# A nanobody against a C1q domain, residue by residue

A loop methionine stood out in this binding site, because the starting nanobody both leaned on its side chain and hydrogen-bonded to its backbone. It belonged to the target, a C1q domain-containing protein from Percomorphaceae.

Target sequence: MEQYFNFSYEGMHHVLTESKMALNNFRESRSAFSVAINSNARMLCFGPFGDDKRIPFKHVFINLGDSYSTDTSIFTAPRSGVYSLAVTIYSVIDSPINPFAACANLMVNGHAVAVLPEHTSNDHEDSSTVVVAVGLKAGDQVVVLLPAGCVICDNLSHFNTFTGFLLHTTDS

Starting nanobody (VHH): EVQLVESGGGLVQAGESLRLSCAASGSIYDIIMMGWYRQPPGKQREGVAAIFNNGGTGYAESVKGRFAISKANAKNTVYLQMNSLRPEDTAVYYCKVLLEDGTYWGQGTQVTVSS

This is the structural model for those sequences.
């Protein structure tokens, strides 16, 4: 009786422990953020500047896992894995003869992985979006830069966004 | 509803200066950008300088260091100080004002720079 009961208890305790560990690993592997420029009711612009500037995405829609910093506007990958990263930029520039365009660089550890806009020969868009899937190592830093001379503009519509989430971990 | 009046154009010698003004009037609120564009003879209109509601400024490469844009917010007026003028700066200069409801252009003022 006592050996049979202890065997069943140990089997149940192992399953519960494994289930708790799996749940905690799932919760800790969640990383998702979606942010916009903190703005107001009137359209305000960021830029143009004489040098590259980090875009201040300070309005938070979501920040699961708290790996995006509003103070620095840096995403730090909490886990090694495959991430989906997306950036949308916008300006109110509506003339093809305007030398001041919406531009951005999506940067991983100081290296551009995508450049916005991807211009076509027929006109200049006042909105541009890129979505990339990239491998990141834990501690890798992701930022969006406004290149020198570029300008972006926003109001409470949140036209300019930076979004990312962990698709799959690779660090087991 | 929105009117733009440019002034300050004229004929000058190479190396001289001019100051353009553009006053905006009418149903004006929430100006996003004020700027100067020019159309040289036989060419398409091109951007010269702009000033944004954050105070940021931008210049075409051909005028950097020679031209300076500024604004008087209380007067809804933008200025273009044009120094060290060259014959290739000869153009009709247009004021542009960008509001959330659209873009407005002035009638243009002629700037002629003789060699």
């Amino acid at each position: 009786m006592e050996q049979y009961f202890n065997f069943s208890y140990e089997g149940m305790h192992h399953v519960l422990t494994e289930s708790k560990m799996a749940l905690n690993n799932f919760r800790e592997s969640r990383s998702a953020f979606s942010v916009a420029i903190n703005s107001n009711a009137r359209m305000l612009c960021f830029g143009p500047f004489g040098d590259d500037k980090r875009i201040p995405f300070k309005h938070v829609f979501i920040n699961l896992g708290d790996s995006y910093s509003t103070d620095t506007s840096i995403f730090t990958a909490p886990r090694s894995g495959v991430y989906s990263l997306a950036v949308t930029i916008y300006s109110v520039i509506d003339s093809p003869i305007n030398p001041f365009a919406a531009c951005a660089n999506l940067m991983v550890n100081g290296h551009a992985v995508a450049v916005l806009p991807e211009h076509t020969s027929n006109d200049h868009e006042d909105s541009s979006t890129v979505v990339v899937a990239v491998g990141l190592k834990a501690g890798d830093q992701v930022v969006v830069l406004l290149p020198a001379g570029c300008v972006i503009c926003d109001n409470l519509s949140h036209f300019n966004t930076f979004t990312g989430f962990l698709l799959h971990t690779t660090d087991s | 509803e929105v009117q733009l009046v440019e002034s300050g154009g004229g004929l000058v010698q190479a190396g001289e200066s001019l100051r353009l003004s553009c006053a905006a009037s009418g149903s004006i609120y929430d100006i996003i950008m004020m700027g100067w564009y020019r159309q040289p003879p036989g060419k398409q209109r091109e951007g010269v300088a702009a000033i944004f509601n954050n105070g940021g400024t931008g210049y075409a490469e051909s005028v950097k260091g020679r031209f300076a844009i500024s604004k008087a917010n209380a007067k809804n007026t933008v200025y273009l100080q044009m120094n060290s003028l060259r014959p290739e700066d000869t153009a009709v200069y247009y004021c542009k004002v960008l509001l959330e409801d659209g873009t407005y252009w002035g009638q243009g003022t002629q700037v002629t720079v003789s060699s």

Residues are numbered sequentially along each chain, not by an antibody scheme. All structures and binding outcomes here came from a structure prediction model, and none was measured experimentally.

That methionine, target Met43, met all three of the binder's CDR loops, through Ile32, Asn53 and Glu100. Binder Phe52 lay against target Cys45, Pro48, Phe100 and Val151, while binder Lys96 formed a salt bridge with target Asp94. Every edit was made in the binder, and each variant was compared with the parent sequence, the best design up to that point.

## CDR1 and CDR3 around target Met43

Asp30Asn + Ile32Val was predicted to boost binding. In CDR1, Asp30 had rested against target Arg42, whereas Asn30 hydrogen-bonded to the backbone of target Met43. An amide can donate a hydrogen bond, which a charged carboxylate cannot. The smaller Val32 kept contact with target Met43 but lost target Val92. Neither edit was tested alone, and both entered the parent sequence.

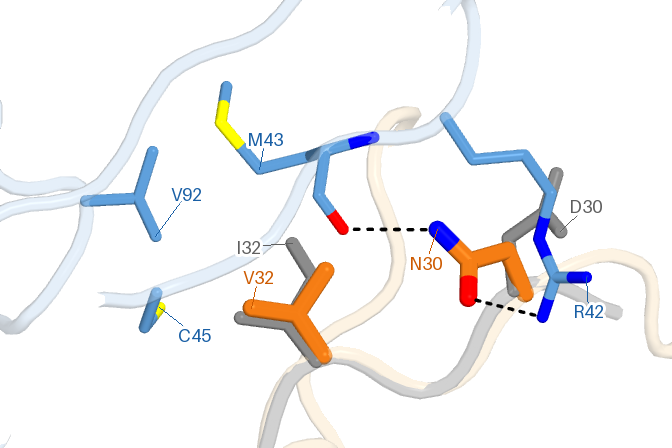
Asp30Asn + Ile32Val beside target Arg42, Met43, Cys45 and Val92, with old side chains gray, new ones orange and target residues blue. The close-ups each come from a single predicted structure, whose polar contacts are dashed; the text follows the consensus of the predictions, so the two can differ.

Tyr29Val left predicted binding about the same. The CDR1 tyrosine had lain against target Arg42, and valine engaged that residue through a backbone hydrogen bond, suggesting that the aromatic ring was dispensable. The parent sequence kept Tyr29.

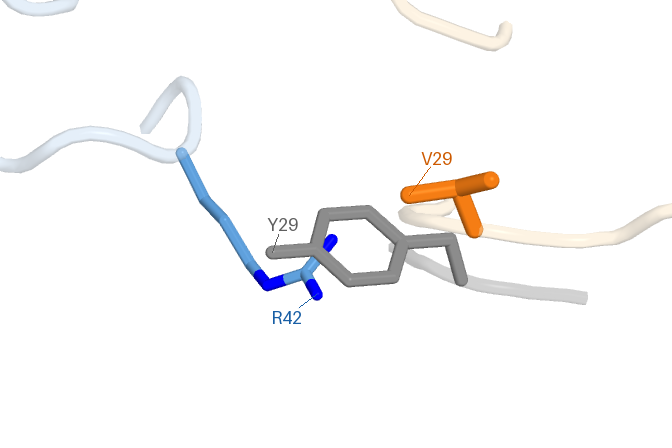
Tyr29Val next to target Arg42.

With Glu100Asp in CDR3, the modelled interface was no better or worse. Glutamate had touched target Met43 and hydrogen-bonded to its backbone, while the shorter aspartate only grazed target Ala41, Arg42 and Met43. The retained negative charge may have mattered more than those particular contacts. Glu100 stayed.

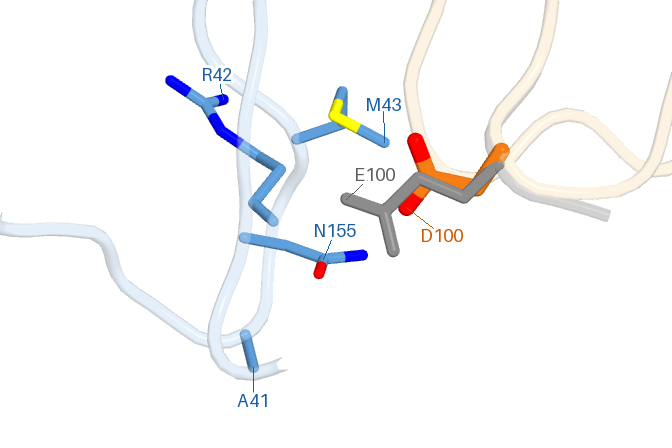
Glu100Asp with target Ala41, Arg42, Met43 and Asn155.

Lys96Tyr + Glu100Leu was predicted to diminish binding sharply. The pair removed two CDR3 charges, one paired with target Asp94 and the other reaching the backbone of target Met43. The variant could not be placed reliably on the target, so its new contacts were unknown, and neither edit could be singled out.

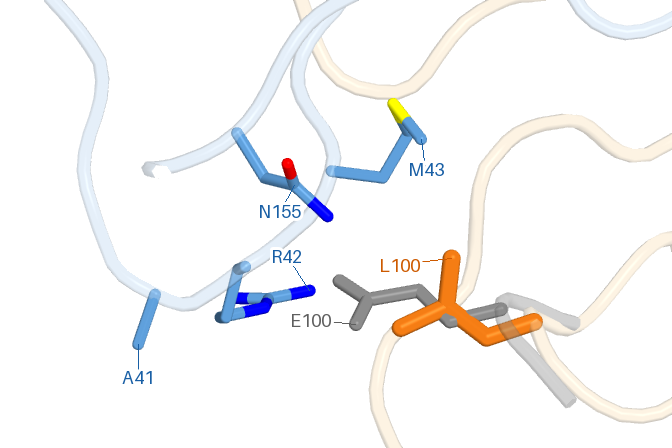
Glu100Leu with target Ala41, Arg42, Met43 and Asn155.

## CDR2 and CDR3 along target residues 42 to 49

Gly56Glu made little difference to predicted binding. Gly56, in CDR2, had only brushed target Pro48, and glutamate reached target Gly47 and Phe49. The added contact brought no evident benefit, and the edit was not kept.

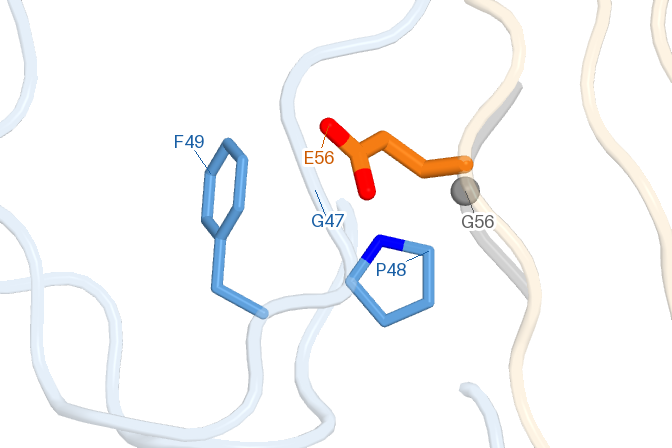
Gly56Glu beside target Gly47, Pro48 and Phe49.

After Tyr59Val + Glu100Ser, the modelled interface deteriorated greatly. Binder position 59 merely traded a faint contact with target Phe100 for one with target Pro99. Ser100 lacked glutamate's hold on target Met43, the nanobody shifted, and binder Asn30 lost its hydrogen bond as well. Since aspartate had been tolerated at position 100, loss of charge was a plausible cause, although the edit at 59 could have contributed.

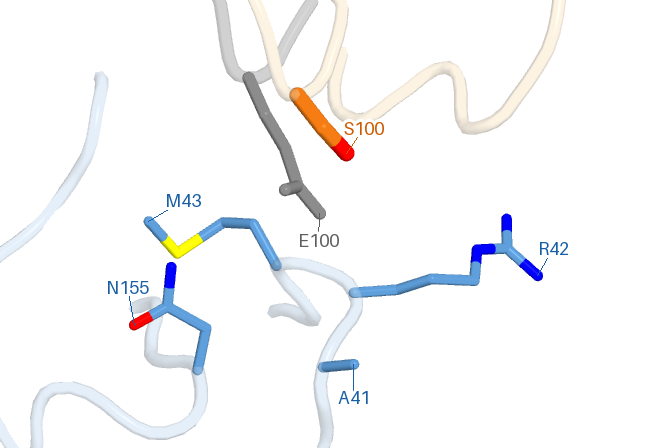
Glu100Ser near target Ala41, Arg42, Met43 and Asn155.

The Asn53Ser variant was predicted to bind more weakly. This CDR2 asparagine had hydrogen-bonded to the backbone of target Met43 and pressed against target Leu44. Serine, polar but shorter, made no stable contact. Binder Asn30 also lost its bond to target Met43, suggesting that Asn53 helped to position neighbouring contacts.

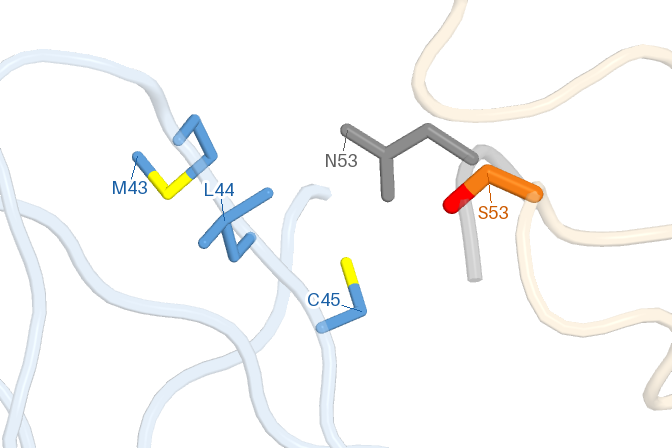
Asn53Ser with target Met43, Leu44 and Cys45.

Gly56Val caused a large drop in predicted binding. Glycine had sat at the edge of target Pro48, and with valine no dependable binding orientation emerged. Size alone was an unlikely reason, given that glutamate had fitted. Valine branches close to the backbone and may have strained the loop.

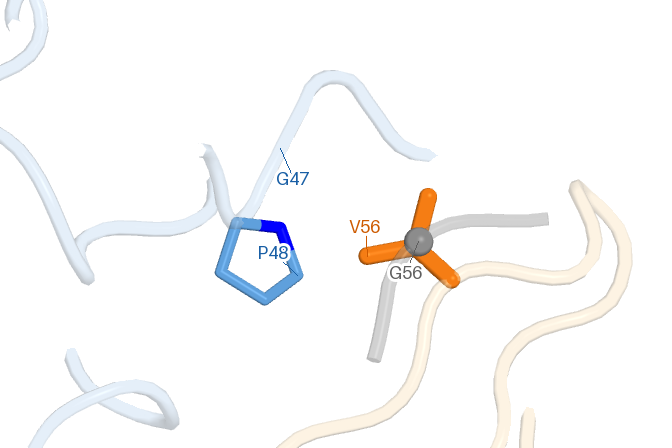
Gly56Val beside target Gly47 and Pro48.

## CDR3 beside target Val92

Leu98Lys improved the modelled interface. Like leucine, lysine lay against target Val92, but it also reached target Glu125 and formed a salt bridge. Its hydrocarbon stem can stand in for a nonpolar side chain while its charged tip meets an acid, which may explain the gain. Binder Met33 also picked up contact with target Ile93. Lys98 joined the parent sequence.

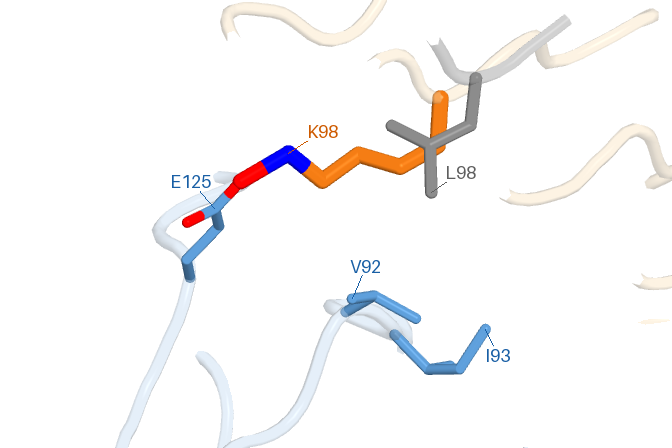
Leu98Lys with target Val92, Ile93 and Glu125.

## The target strand at Leu44 and Cys45, and its surroundings

Asn53Gly was predicted to diminish binding. Asparagine had bonded to the backbone of target Met43 and Cys45 and touched target Leu44, and glycine held none of them. Binder Tyr29 lost its backbone bond to target Arg42, and binder Asn54 its packing against target Cys45. As with serine, the disturbance spread beyond the edited residue.

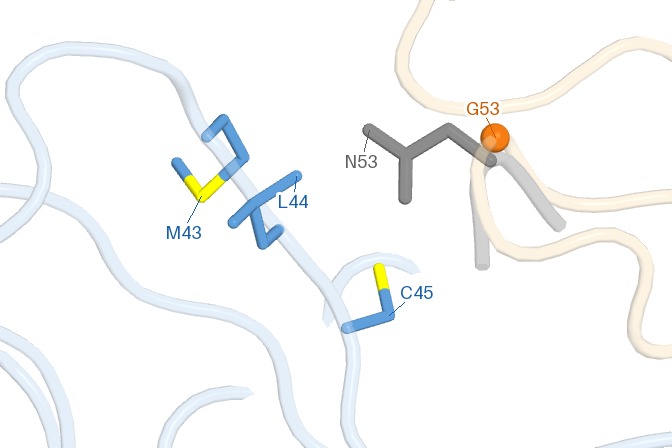
Asn53Gly beside target Met43, Leu44 and Cys45.

The variant Asn54Arg + Leu99Tyr was predicted to bind far more weakly. In CDR2, Asn54 had hydrogen-bonded to the backbone of target Cys45 and Gly47, whereas arginine lay against target Leu44. In CDR3, Leu99 had scarcely reached target Glu125, and tyrosine found no lasting partner. The nanobody moved, breaking CDR1 contacts with target Arg42 and Met43. Added bulk at either position may have been responsible.

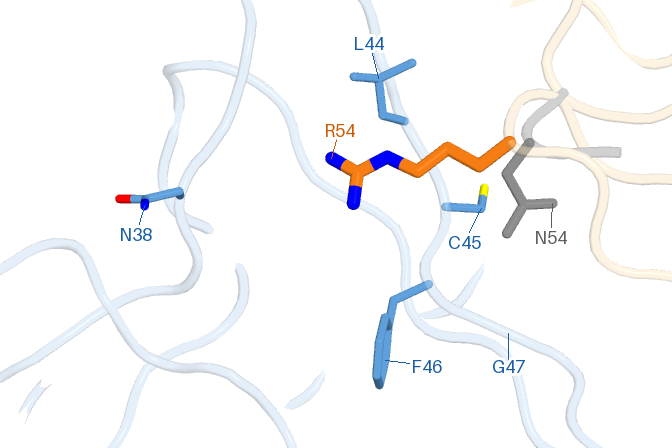
Asn54Arg among target Asn38, Leu44, Cys45, Phe46 and Gly47.

With Asn54Gly, the nanobody was predicted to bind more tightly. Glycine gave up both hydrogen bonds and only skimmed target Leu44 and Cys45. Binder Lys98 also lost its salt bridge, and binder Met33 its contact with target Ile93. The contacts therefore did not explain the gain, though glycine may have let the loop adopt a more relaxed turn. Gly54 was carried forward.

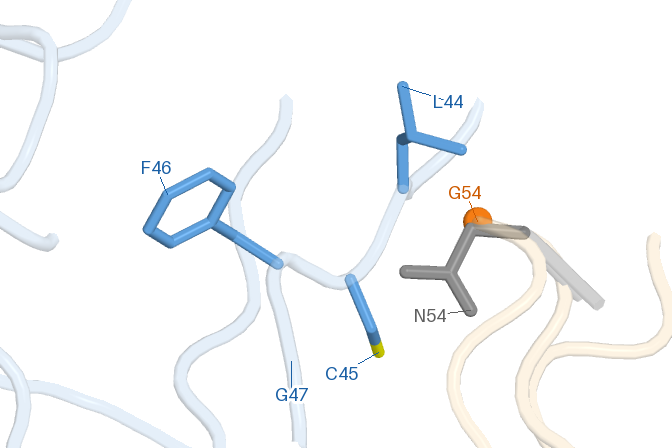
Asn54Gly with target Leu44, Cys45, Phe46 and Gly47.

Val32Ile + Gly54Asn made the modelled interface deteriorate markedly. Asn54 regained its hydrogen bonds, and the contacts of binder Met33 and Lys98 returned. However, Ile32 touched only target Met43, where Val32 in this parent sequence also reached target Val92. Binder Tyr29 no longer rested on target Arg42, and binder Tyr37 lost a hydrogen bond to target Asn98. The variant differed from the previous parent sequence only by Ile32, so a loss exceeding the preceding gain suggested that the extra methyl group fitted poorly.

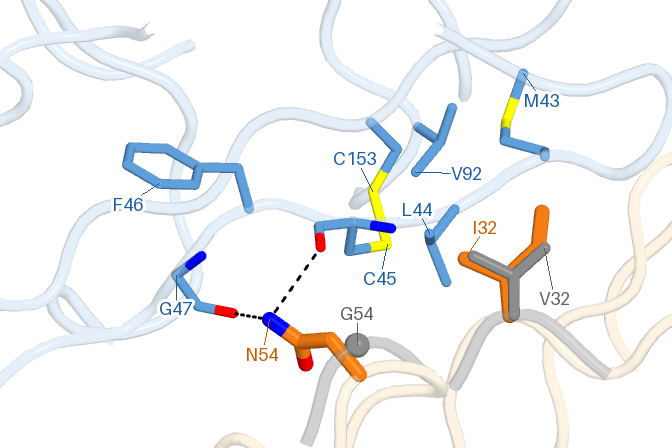
Val32Ile + Gly54Asn with target residues including Met43, Cys45, Gly47 and Val92.

Predicted binding fell steeply with Gly56Glu + Lys96His. Gly56 had lightly touched target Gly47 and Pro48, and Lys96 had paired with target Asp94, but the variant had no trustworthy placement. Gly56Glu alone had been harmless in an earlier parent sequence, so suspicion fell on histidine, which is shorter than lysine and mostly uncharged.

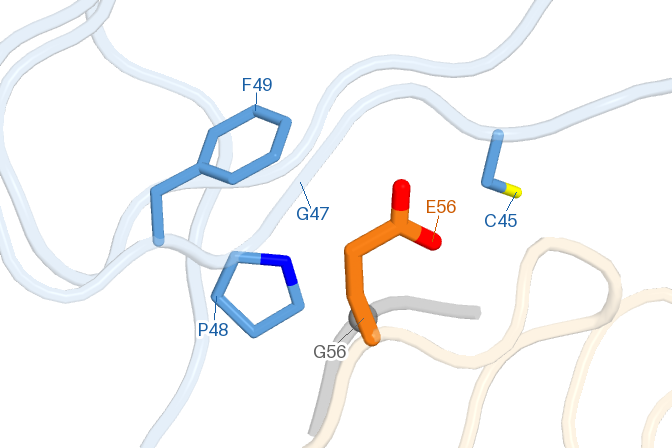
Gly56Glu, with the variant superimposed on the parent's pose, near target Cys45, Gly47, Pro48 and Phe49.

Asn53Asp was predicted to diminish binding severely. Aspartate formed a salt bridge with target Arg42 in place of asparagine's bonds to the backbone of target Met43 and Cys45. Binder Tyr29 lost its hold on target Arg42, and binder Asn30 its bond to target Met43. Gains elsewhere, binder Glu46 against target Ile97 and binder Lys98 paired with target Glu125, did not compensate. Aspartate matches asparagine in size, so the missing hydrogen-bond donor or the new charge was the likely cause.

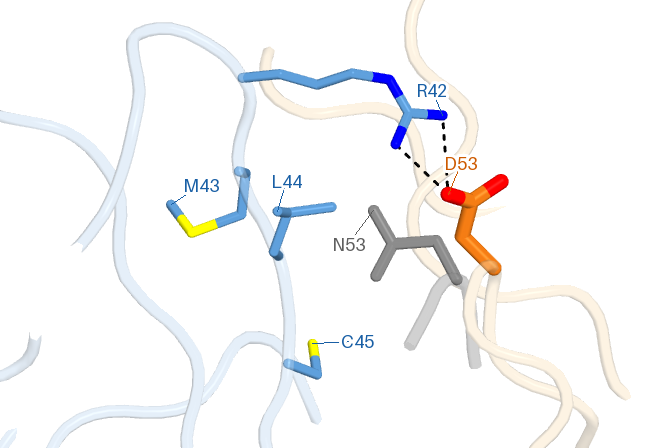
Asn53Asp beside target Arg42, Met43, Leu44 and Cys45.

## The whole interface

The best design carried Asp30Asn + Ile32Val + Asn54Gly + Leu98Lys. It was predicted to bind far more tightly than the starting nanobody, with a confidently modelled interface.

Final sequence: EVQLVESGGGLVQAGESLRLSCAASGSIYNIVMMGWYRQPPGKQREGVAAIFNGGGTGYAESVKGRFAISKANAKNTVYLQMNSLRPEDTAVYYCKVKLEDGTYWGQGTQVTVSS

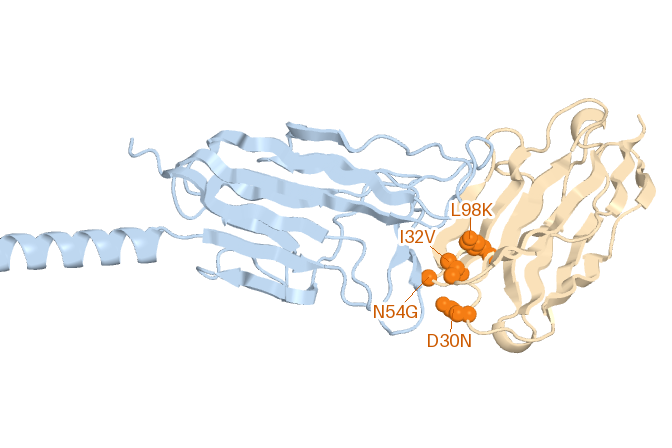
The final complex, with the target pale blue, the binder pale orange and side chains that differ from the start as orange spheres.

The predictions favored a binder that met the target backbone around Met43 with neutral amides: Asn53 above all, and Asn30, which arrived together with the compact Val32. They also favored glycine at binder position 54, lysine at 98 beside target Val92 and, on evidence from paired edits, lysine at 96 facing target Asp94 and an acid at 100. Binder Ala50 and Phe52 covered target Phe100, and framework Tyr37 and Gly47 hydrogen-bonded to target Asn98 and Ile97, although these four positions were never varied.

In the binder, the predictions argued against shortening Asn53 or making it acidic, against valine at 56 and probably isoleucine at 32, and against enlarging 54 and 99 together. An extra hydrogen bond or salt bridge did not by itself mean tighter predicted binding.